# Side-chain swaps in a nanobody against a Campylobacter MIP18 family-like protein

Target, a MIP18 family-like domain-containing protein from Campylobacter: MIDKIYNELSKVVDPEIGFDIVSLGLIYDVKMQGDKAIVTMTFSTKSCPLHELILEWVQNAVQNVAKECEINLVWEPAWDISMAKEEVRNQLR

Starting nanobody (VHH, 115 residues): QLQLVESGGGLVQAGGSMRLSCAASRNADFIYMGWHRQAPGKQRELVAKIFLDGPIYADSVKGRFTISRDNTKNTVYLQMNSLKVEDTAVYYCAAQTYDDPPLYWGQGTQVTVSS

Predicted structure:
Amino acid sequence: MIDKIYNELSKVVDPEIGFDIVSLGLIYDVKMQGDKAIVTMTFSTKSCPLHELILEWVQNAVQNVAKECEINLVWEPAWDISMAKEEVRNQLR
Amino acid sequence: QLQLVESGGGLVQAGGSMRLSCAASRNADFIYMGWHRQAPGKQRELVAKIFLDGPIYADSVKGRFTISRDNTKNTVYLQMNSLKVEDTAVYYCAAQTYDDPPLYWGQGTQVTVSS
Repeated sequence: MIDKIYNELSKVVDPEIGFDIVSLGLIYDVKMQGDKAIVTMTFSTKSCPLHELILEWVQNAVQNVAKECEINLVWEPAWDISMAKEEVRNQLR
Repeated sequence: QLQLVESGGGLVQAGGSMRLSCAASRNADFIYMGWHRQAPGKQRELVAKIFLDGPIYADSVKGRFTISRDNTKNTVYLQMNSLKVEDTAVYYCAAQTYDDPPLYWGQGTQVTVSS
């Protein structure tokens, strides 16, 4: 279940950076509470006007697999590029 | 589904110029339109993009390349001037719309810069 959720989340691309939110390290945790997936995540910047659109995309992506989705948007720890996968960091140089 | 078609690639001598085009299969509200490239033995890298506040360029191409978009907003161009051998790569068009979360990719066009 959780592996399938990560697969669906990897289809969501952050439009500012151009990589998926899983490879960027923006998904901090995914766990199941019954039929509900709880996704703990953040964004690369606090001021992006597209946050609500991306959250909608996250919810829709998770609900392709899980019956319900709850998003726990957090700002701590603050995201930075070191949290992204190595191959993503290399492409952003 | 969105399809992207690149054109304009080929062989050019160092110091020369080349213009790449990317046509989207439909009109859409684009969040992102841009160009990436992959040189032999290297990972794909951003070259230039148009996002929210206008164009953003990789440091290696600033002042030499210009990204632009037509008035219909379904075609993006990359004007490449003062080309270097290091610019040799397959260039890919990429775009994202407000309609759905994936980034869409073209098939790529080869640019070869000879000394």

The target site centres on a loop running from Val12 to Gly18, preceded by helical Lys11. Beside it lies a nonpolar patch formed by Pro49 and Leu50 in another loop and by Leu53 and Trp57 on a helix. The target's C-terminal stretch, Glu87 to Arg93, borders the site.

Numbering is sequential along each chain and follows no antibody scheme. Each candidate is made from the best design so far, the baseline, and compared with it. All structures and binding effects here are computed estimates that experiments would have to confirm.

## CDR2 and CDR3 positions

The first candidate carries Phe51→Arg in CDR2. The starting nanobody cannot be placed reliably on the target, so the partners of Phe51 are unknown. In predicted binding, the variant underperforms the baseline. It also lacks a dependable pose, leaving no contacts to explain the result.

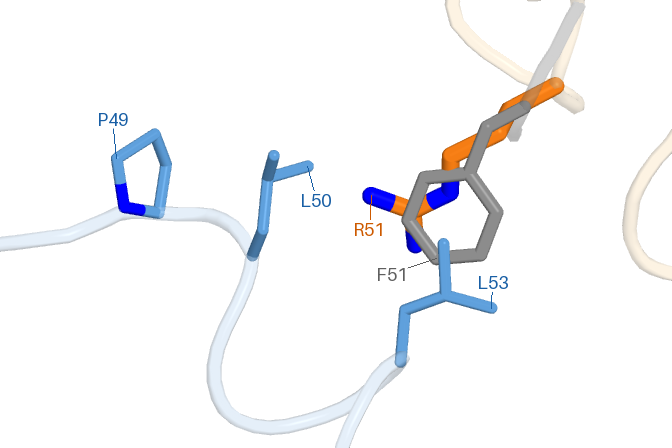
Phe51→Arg near target Pro49, Leu50 and Leu53, with the old binder laid onto the new pose, the old side chain gray, the new one orange and target residues blue. Here and below, any dashes link polar atoms that lie close in one sampled model; only those that persist from model to model count as bonds in the text.

Thr97→Ile and Pro101→Phe are built together into CDR3 of the starting design, where neither old residue has known contacts. This candidate is predicted to be the weaker binder. Its placement remains uncertain, and the loss cannot be assigned to either swap.

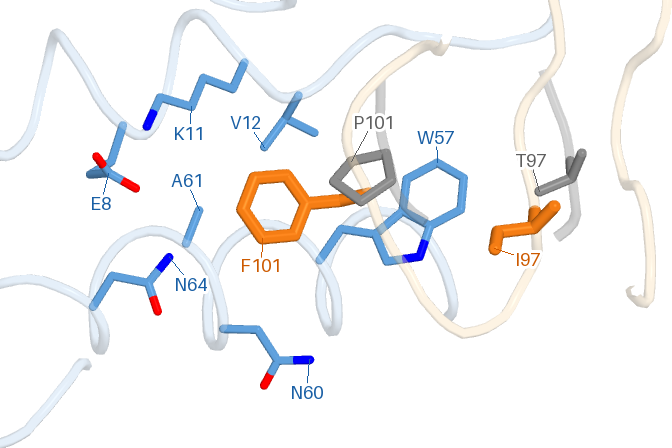
Thr97→Ile and Pro101→Phe, with target residues including Lys11, Val12 and Trp57.

## CDR1 and CDR3 along the central loop

Tyr32→Arg replaces a CDR1 aromatic whose contacts are likewise undefined. Once it is in the sequence, affinity is expected to be far higher, and this candidate becomes the baseline. The nanobody now takes a clear pose, with Arg32 hydrogen-bonding to the backbone of target Pro15, Glu16 and Ile17. The likely reason is that arginine's guanidinium group can donate to neighbouring backbone carbonyls at once, which a tyrosine hydroxyl cannot match.

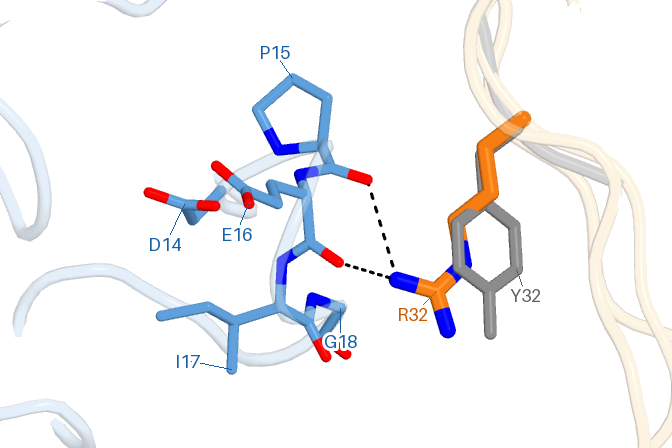
Tyr32→Arg beside the target loop from Asp14 to Gly18.

Pro102→Thr changes a CDR3 residue that only grazes target Lys11 and Val13. The model says the swap leaves the interface about as strong as before, and it is not kept. Threonine brushes the same residues just as lightly, which may be why little changes.

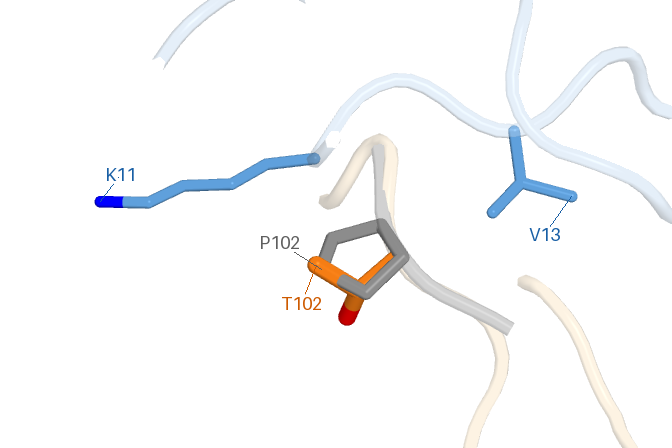
Pro102→Thr with target Lys11 and Val13.

Next door, Pro101→Ala alters a residue that rests against target Val12 and Trp57 and shares a main-chain hydrogen bond with target Val13. The variant is predicted to be a far worse binder than the baseline. It no longer settles into a reliable pose. Proline's ring plausibly supplies both nonpolar contact and a restrained backbone, and alanine offers less of each.

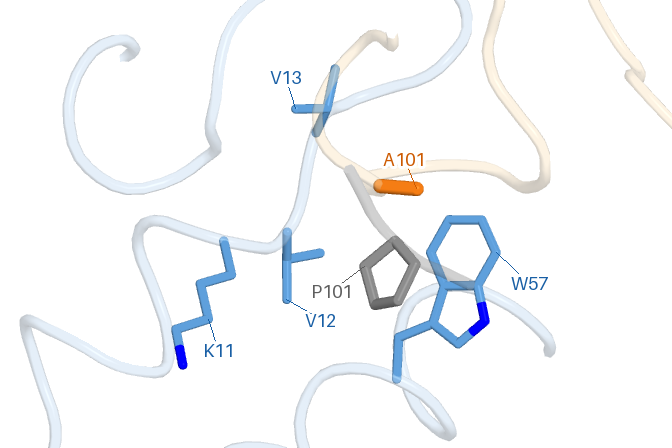
Pro101→Ala laid onto the earlier design's pose, with target Lys11, Val12, Val13 and Trp57.

The binder is next altered by Ile56→Ser in CDR2 together with Pro102→Thr. Ile56 has no consistent target contact, while Pro102 skims target Lys11 and Val13. The modelled grip tightens, and both swaps enter the baseline. Thr102 now lies against target Lys11, and binder Arg32 gains packing with target Pro15 and Gly18, but Ser56 finds no steady partner. Since Pro102→Thr alone is neutral, the gain may come from Ser56 acting indirectly or from the combination.

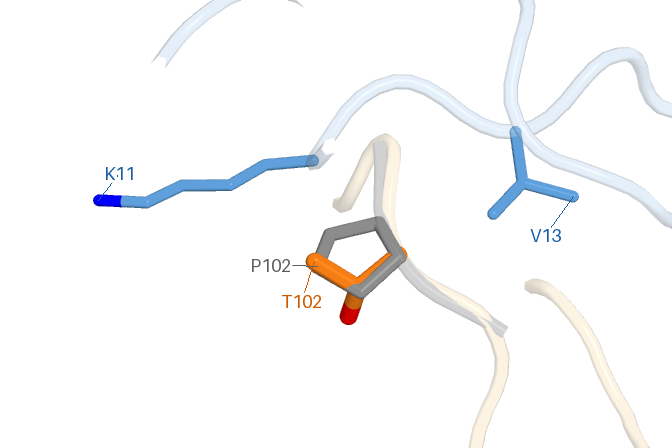
The Pro102→Thr swap of this pair, with target Lys11 and Val13.

## CDR2 and CDR1 around target Glu16 and Pro49

Lys49→Arg keeps the positive charge on a CDR2 residue that hydrogen-bonds to the backbone of target Glu16. The variant outperforms the baseline in predicted binding and replaces it. Arg49 holds the same backbone. Relative to the previous baseline, binder Arg32 gains a bond to the target Glu16 backbone while giving up packing on Pro15, and framework Gln43 gains one to the backbone of target Glu87. The longer side chain may let the whole nanobody seat more favorably.

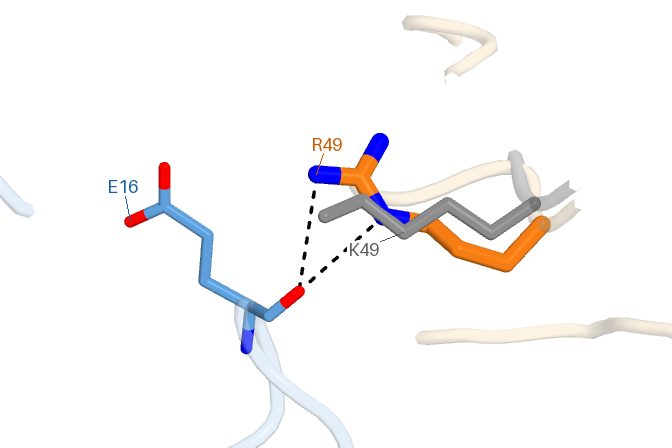
Lys49→Arg with target Glu16.

Leu52→Val and Thr97→Trp are built onto this baseline, in which Leu52 leans on target Pro49 and Thr97 hardly reaches target Trp57. The candidate is computed to be the weaker binder. Val52 still meets target Pro49, and Trp97 gains no real contact despite its size. Binder Asp53 now sits close to target Glu16, and binder Arg32 loses its bond to that residue's backbone. Repulsion between the acids could contribute, though neither swap can be singled out.

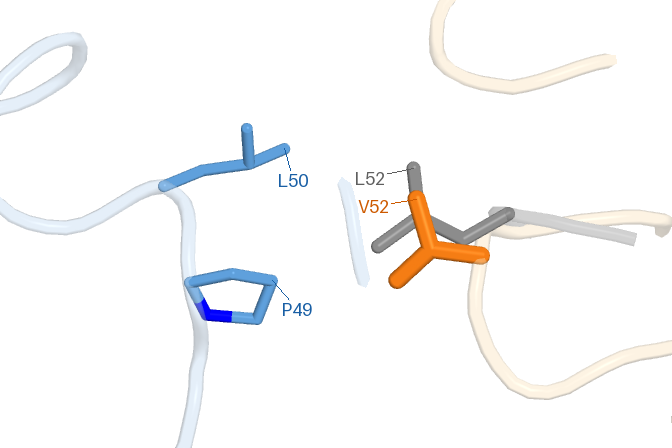
The Leu52→Val swap of this pair, with target Pro49 and Leu50.

Arg32→His exchanges the side chain that bonds to the backbone of target Pro15, Glu16 and Ile17 and lies over Gly18. With histidine in place, predicted affinity is far lower. His32 merely packs against target Pro15. Binder Arg49 picks up a bond to that proline's backbone, but binder Ile31 loses target Leu50, and Gln43 loses target Glu87 and Gln91. Histidine is probably too short, with too few donors, to span the loop.

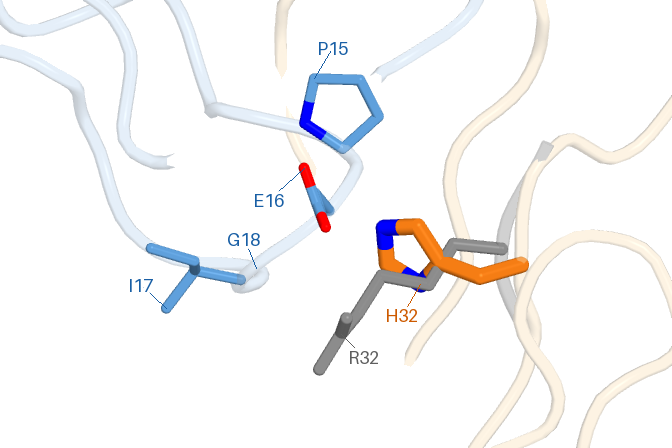
Arg32→His with target Pro15, Glu16, Ile17 and Gly18.

Phe51→Leu replaces a ring that packs against target Pro15, Glu16 and Leu50. The model says this greatly weakens the interface. Leu51 keeps target Pro15 and Glu16 but misses Leu50, and binder Arg32 loses its Glu16 bond and Gly18 packing. New contacts, including a salt bridge from binder Arg49 to target Glu16, do not compensate. The phenyl ring appears to bridge the two target loops in a way the smaller leucine cannot.

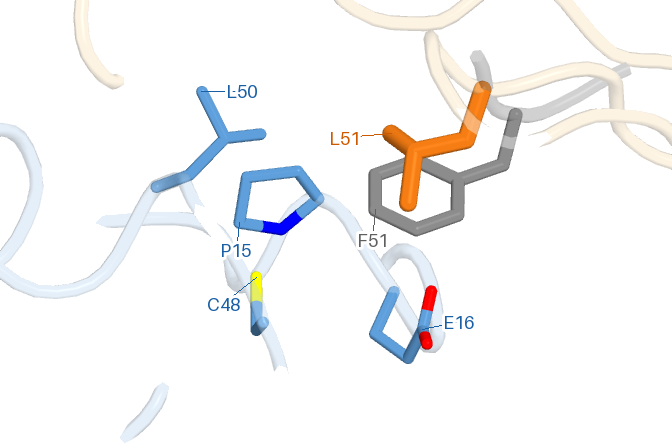
Phe51→Leu with target Pro15, Glu16, Cys48 and Leu50.

## CDR3 and CDR1 between target Trp57 and Gly18

Tyr98→Ala removes a CDR3 ring that sits on target Leu50 and Leu53. The variant is predicted to be about as good a binder as the baseline, which stays in place. Ala98 makes only glancing contact with target Leu53 and Trp57, and binder Ile31 loses its packing on that tryptophan. The tyrosine's contacts apparently bring little net benefit.

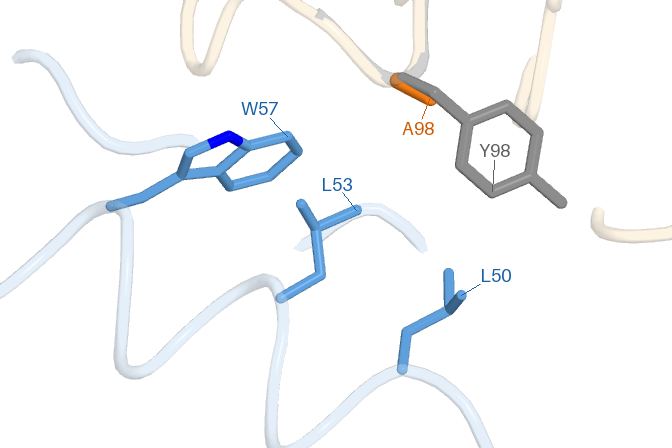
Tyr98→Ala with target Leu50, Leu53 and Trp57.

Pro101→Ile puts a branched side chain where proline meets target Val12 and Trp57 and bonds through its main chain to Val13. The predicted grip loosens. Ile101 retains all of this and adds packing against target Lys11, so lost contacts are not the explanation. Proline's restraint on the shape of CDR3 may matter more than extra nonpolar surface.

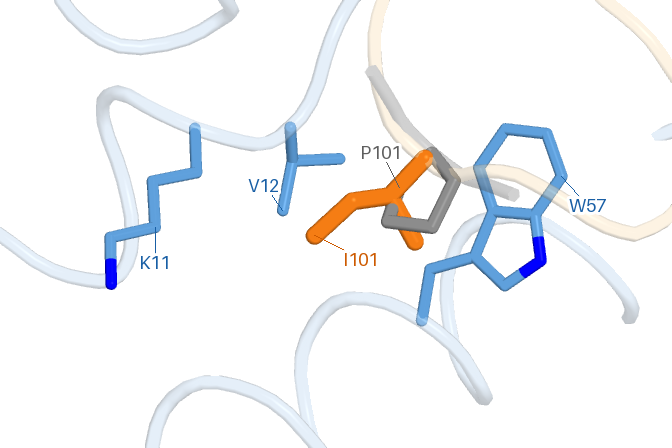
Pro101→Ile with target Lys11, Val12 and Trp57.

Arg32→Tyr puts the starting residue in place of the arginine that engages target Pro15 through Gly18. In computed binding, the variant underperforms the baseline by a wide margin. Tyr32 touches only target Gly18, and binder Gln43 no longer packs against target Gln91. The other retained swaps apparently cannot make up for the missing backbone hydrogen bonds.

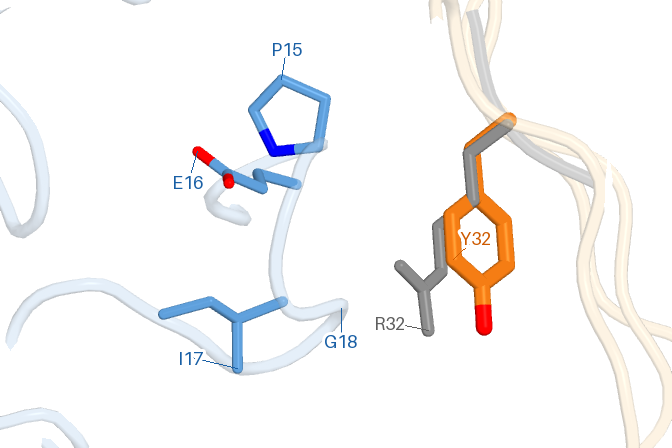
Arg32→Tyr with target Pro15, Glu16, Ile17 and Gly18.

Gln96→Leu and Tyr98→Phe are built into CDR3 together. Gln96 hydrogen-bonds to the backbone of target Val13 and nestles among Val13, Pro15 and Trp57, while Tyr98 covers target Leu50 and Leu53. The candidate is predicted to be the weaker binder. Both new residues preserve the packing, but Leu96 cannot make the side-chain hydrogen bond. That is a plausible cause, although this pair alone does not separate the swaps.

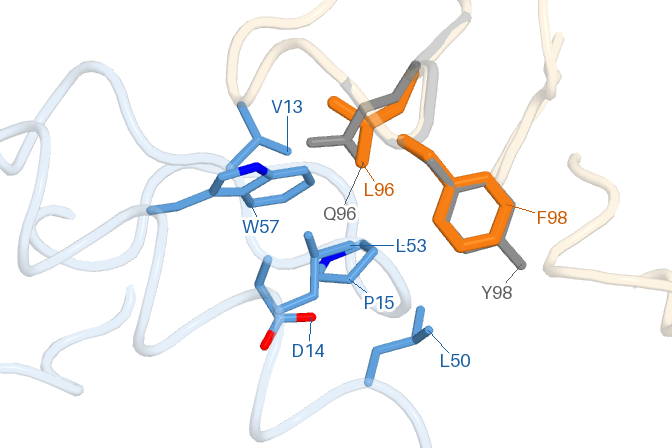
Gln96→Leu and Tyr98→Phe, with target residues including Val13, Pro15, Leu50, Leu53 and Trp57.

Gln96→Leu now comes alone, replacing the amide that bonds to target Val13 beside Pro15 and Trp57. With this single swap, expected affinity is lower. Leu96 keeps the same packing partners without the hydrogen bond, and binder Ile31 slips off target Pro15. Despite its nonpolar surroundings, this position seems to need a donor for the target backbone.

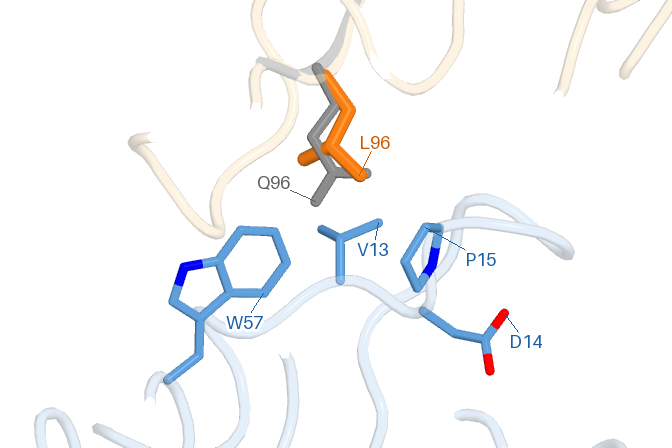
Gln96→Leu with target Val13, Asp14, Pro15 and Trp57.

Arg32→Phe sets a plain aromatic ring where arginine bonds to the target backbone from Pro15 to Ile17 and covers Gly18. The model says the swap weakens the interface. Phe32 lies against target Pro15 and Gly18 but forms no hydrogen bonds with the loop. Touching both residues may explain why the penalty is milder than with histidine or tyrosine.

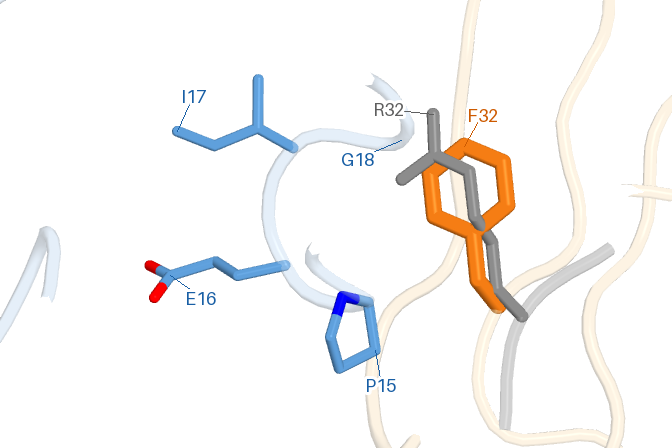
Arg32→Phe with target Pro15, Glu16, Ile17 and Gly18.

Pro101→Asn brings a polar side chain to the position that contacts target Val12, Val13 and Trp57. The variant is modelled as a worse binder than the baseline. Asn101 preserves both the packing and the main-chain bond, so the contacts do not account for the drop. As with alanine and isoleucine, a less constrained CDR3 backbone is a reasonable inference.

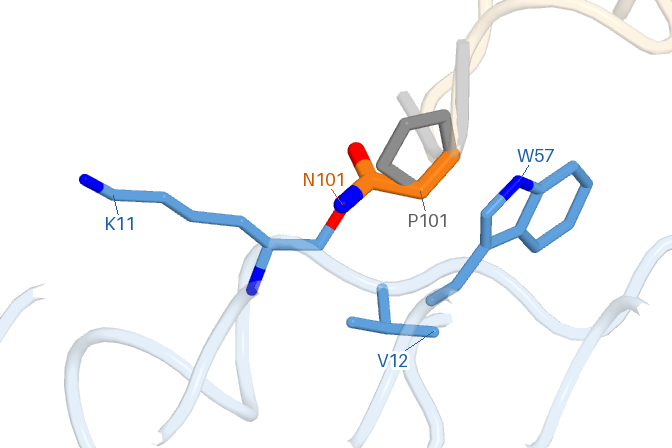
Pro101→Asn with target Lys11, Val12 and Trp57.

Tyr98→Phe by itself takes the hydroxyl off the ring that rests on target Leu50 and Leu53. The predicted grip stays about as it was, and the baseline keeps tyrosine. Phe98 packs against target Leu53 only. This agrees with the tolerance for alanine here and points to Gln96→Leu as the costly member of the earlier pair.

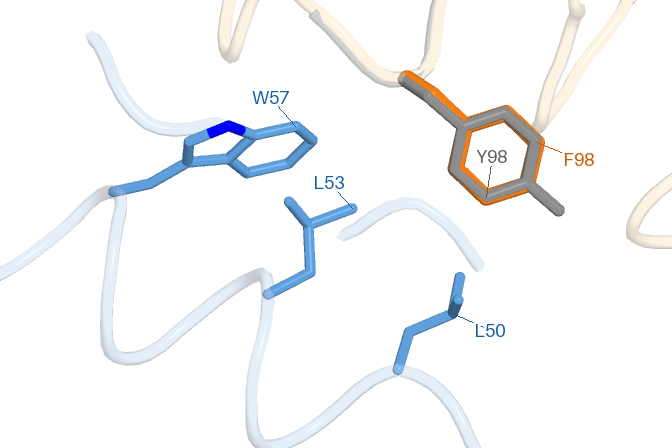
Tyr98→Phe with target Leu50, Leu53 and Trp57.

Arg32→Tyr is combined with Gln96→Met. Both old residues hydrogen-bond to the target backbone, Arg32 from Pro15 to Ile17 and Gln96 at Val13. The candidate's predicted binding falls far short of the baseline's. Tyr32 rests on target Gly18 and Met96 on target Val13, Pro15 and Trp57, but neither bonds to the loop. Binder Gln43 trades target Glu87 and Gln91 for a bond to Asn90, and binder Ile31 loses target Trp57. Arg32→Tyr already causes a large drop alone, so methionine's share is unclear.

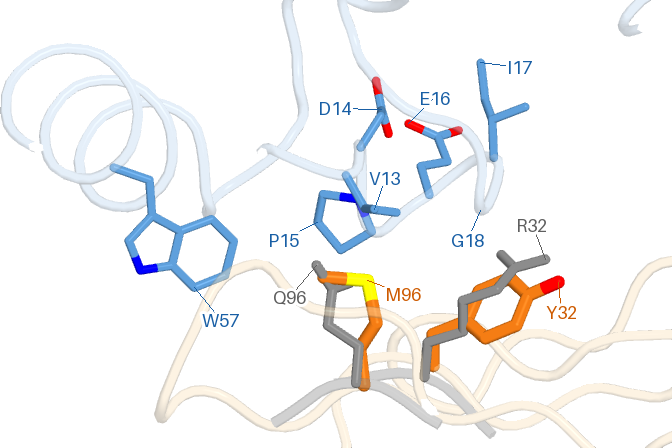
Arg32→Tyr and Gln96→Met, with target Val13 through Gly18 and Trp57.

## The whole interface

The best design carries Tyr32→Arg, Lys49→Arg, Ile56→Ser and Pro102→Thr. It has a confidently modelled interface and is predicted to bind far better than the start.

Its sequence: QLQLVESGGGLVQAGGSMRLSCAASRNADFIRMGWHRQAPGKQRELVARIFLDGPSYADSVKGRFTISRDNTKNTVYLQMNSLKVEDTAVYYCAAQTYDDPTLYWGQGTQVTVSS

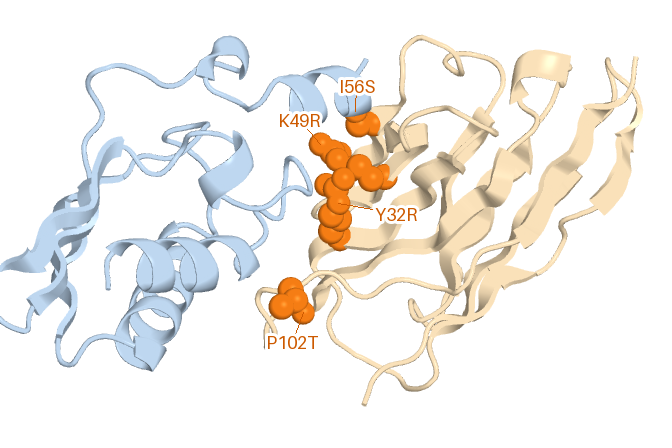
The final complex, with the target pale blue, the binder pale orange and side chains that differ from the start shown as orange spheres.

The predictions favor a binder that hydrogen-bonds to the exposed backbone of the target loop from Val13 to Ile17. Arginine at binder position 32 is the clearest preference, supported by glutamine at 96 and by arginine over lysine at 49. Around these polar contacts, they favor phenylalanine at 51 to span target Pro15 and Leu50, and proline at 101 against target Val12 and Trp57.

Binder Ser56 and Thr102 are favored as a pair, while position 98 accepts tyrosine, phenylalanine or alanine. Binder Ile31 and Leu103 add nonpolar packing, and framework Gln43 and Leu46 reach the target's C-terminal helix, though no swap tests these residues.

The changes to avoid, according to the predictions, are aromatic rings at binder position 32, leucine at 96, leucine or arginine at 51, replacement of Pro101, and Val52 combined with Trp97. On this target, keeping the packing does not appear to make up for losing a well-placed hydrogen bond to the loop's backbone.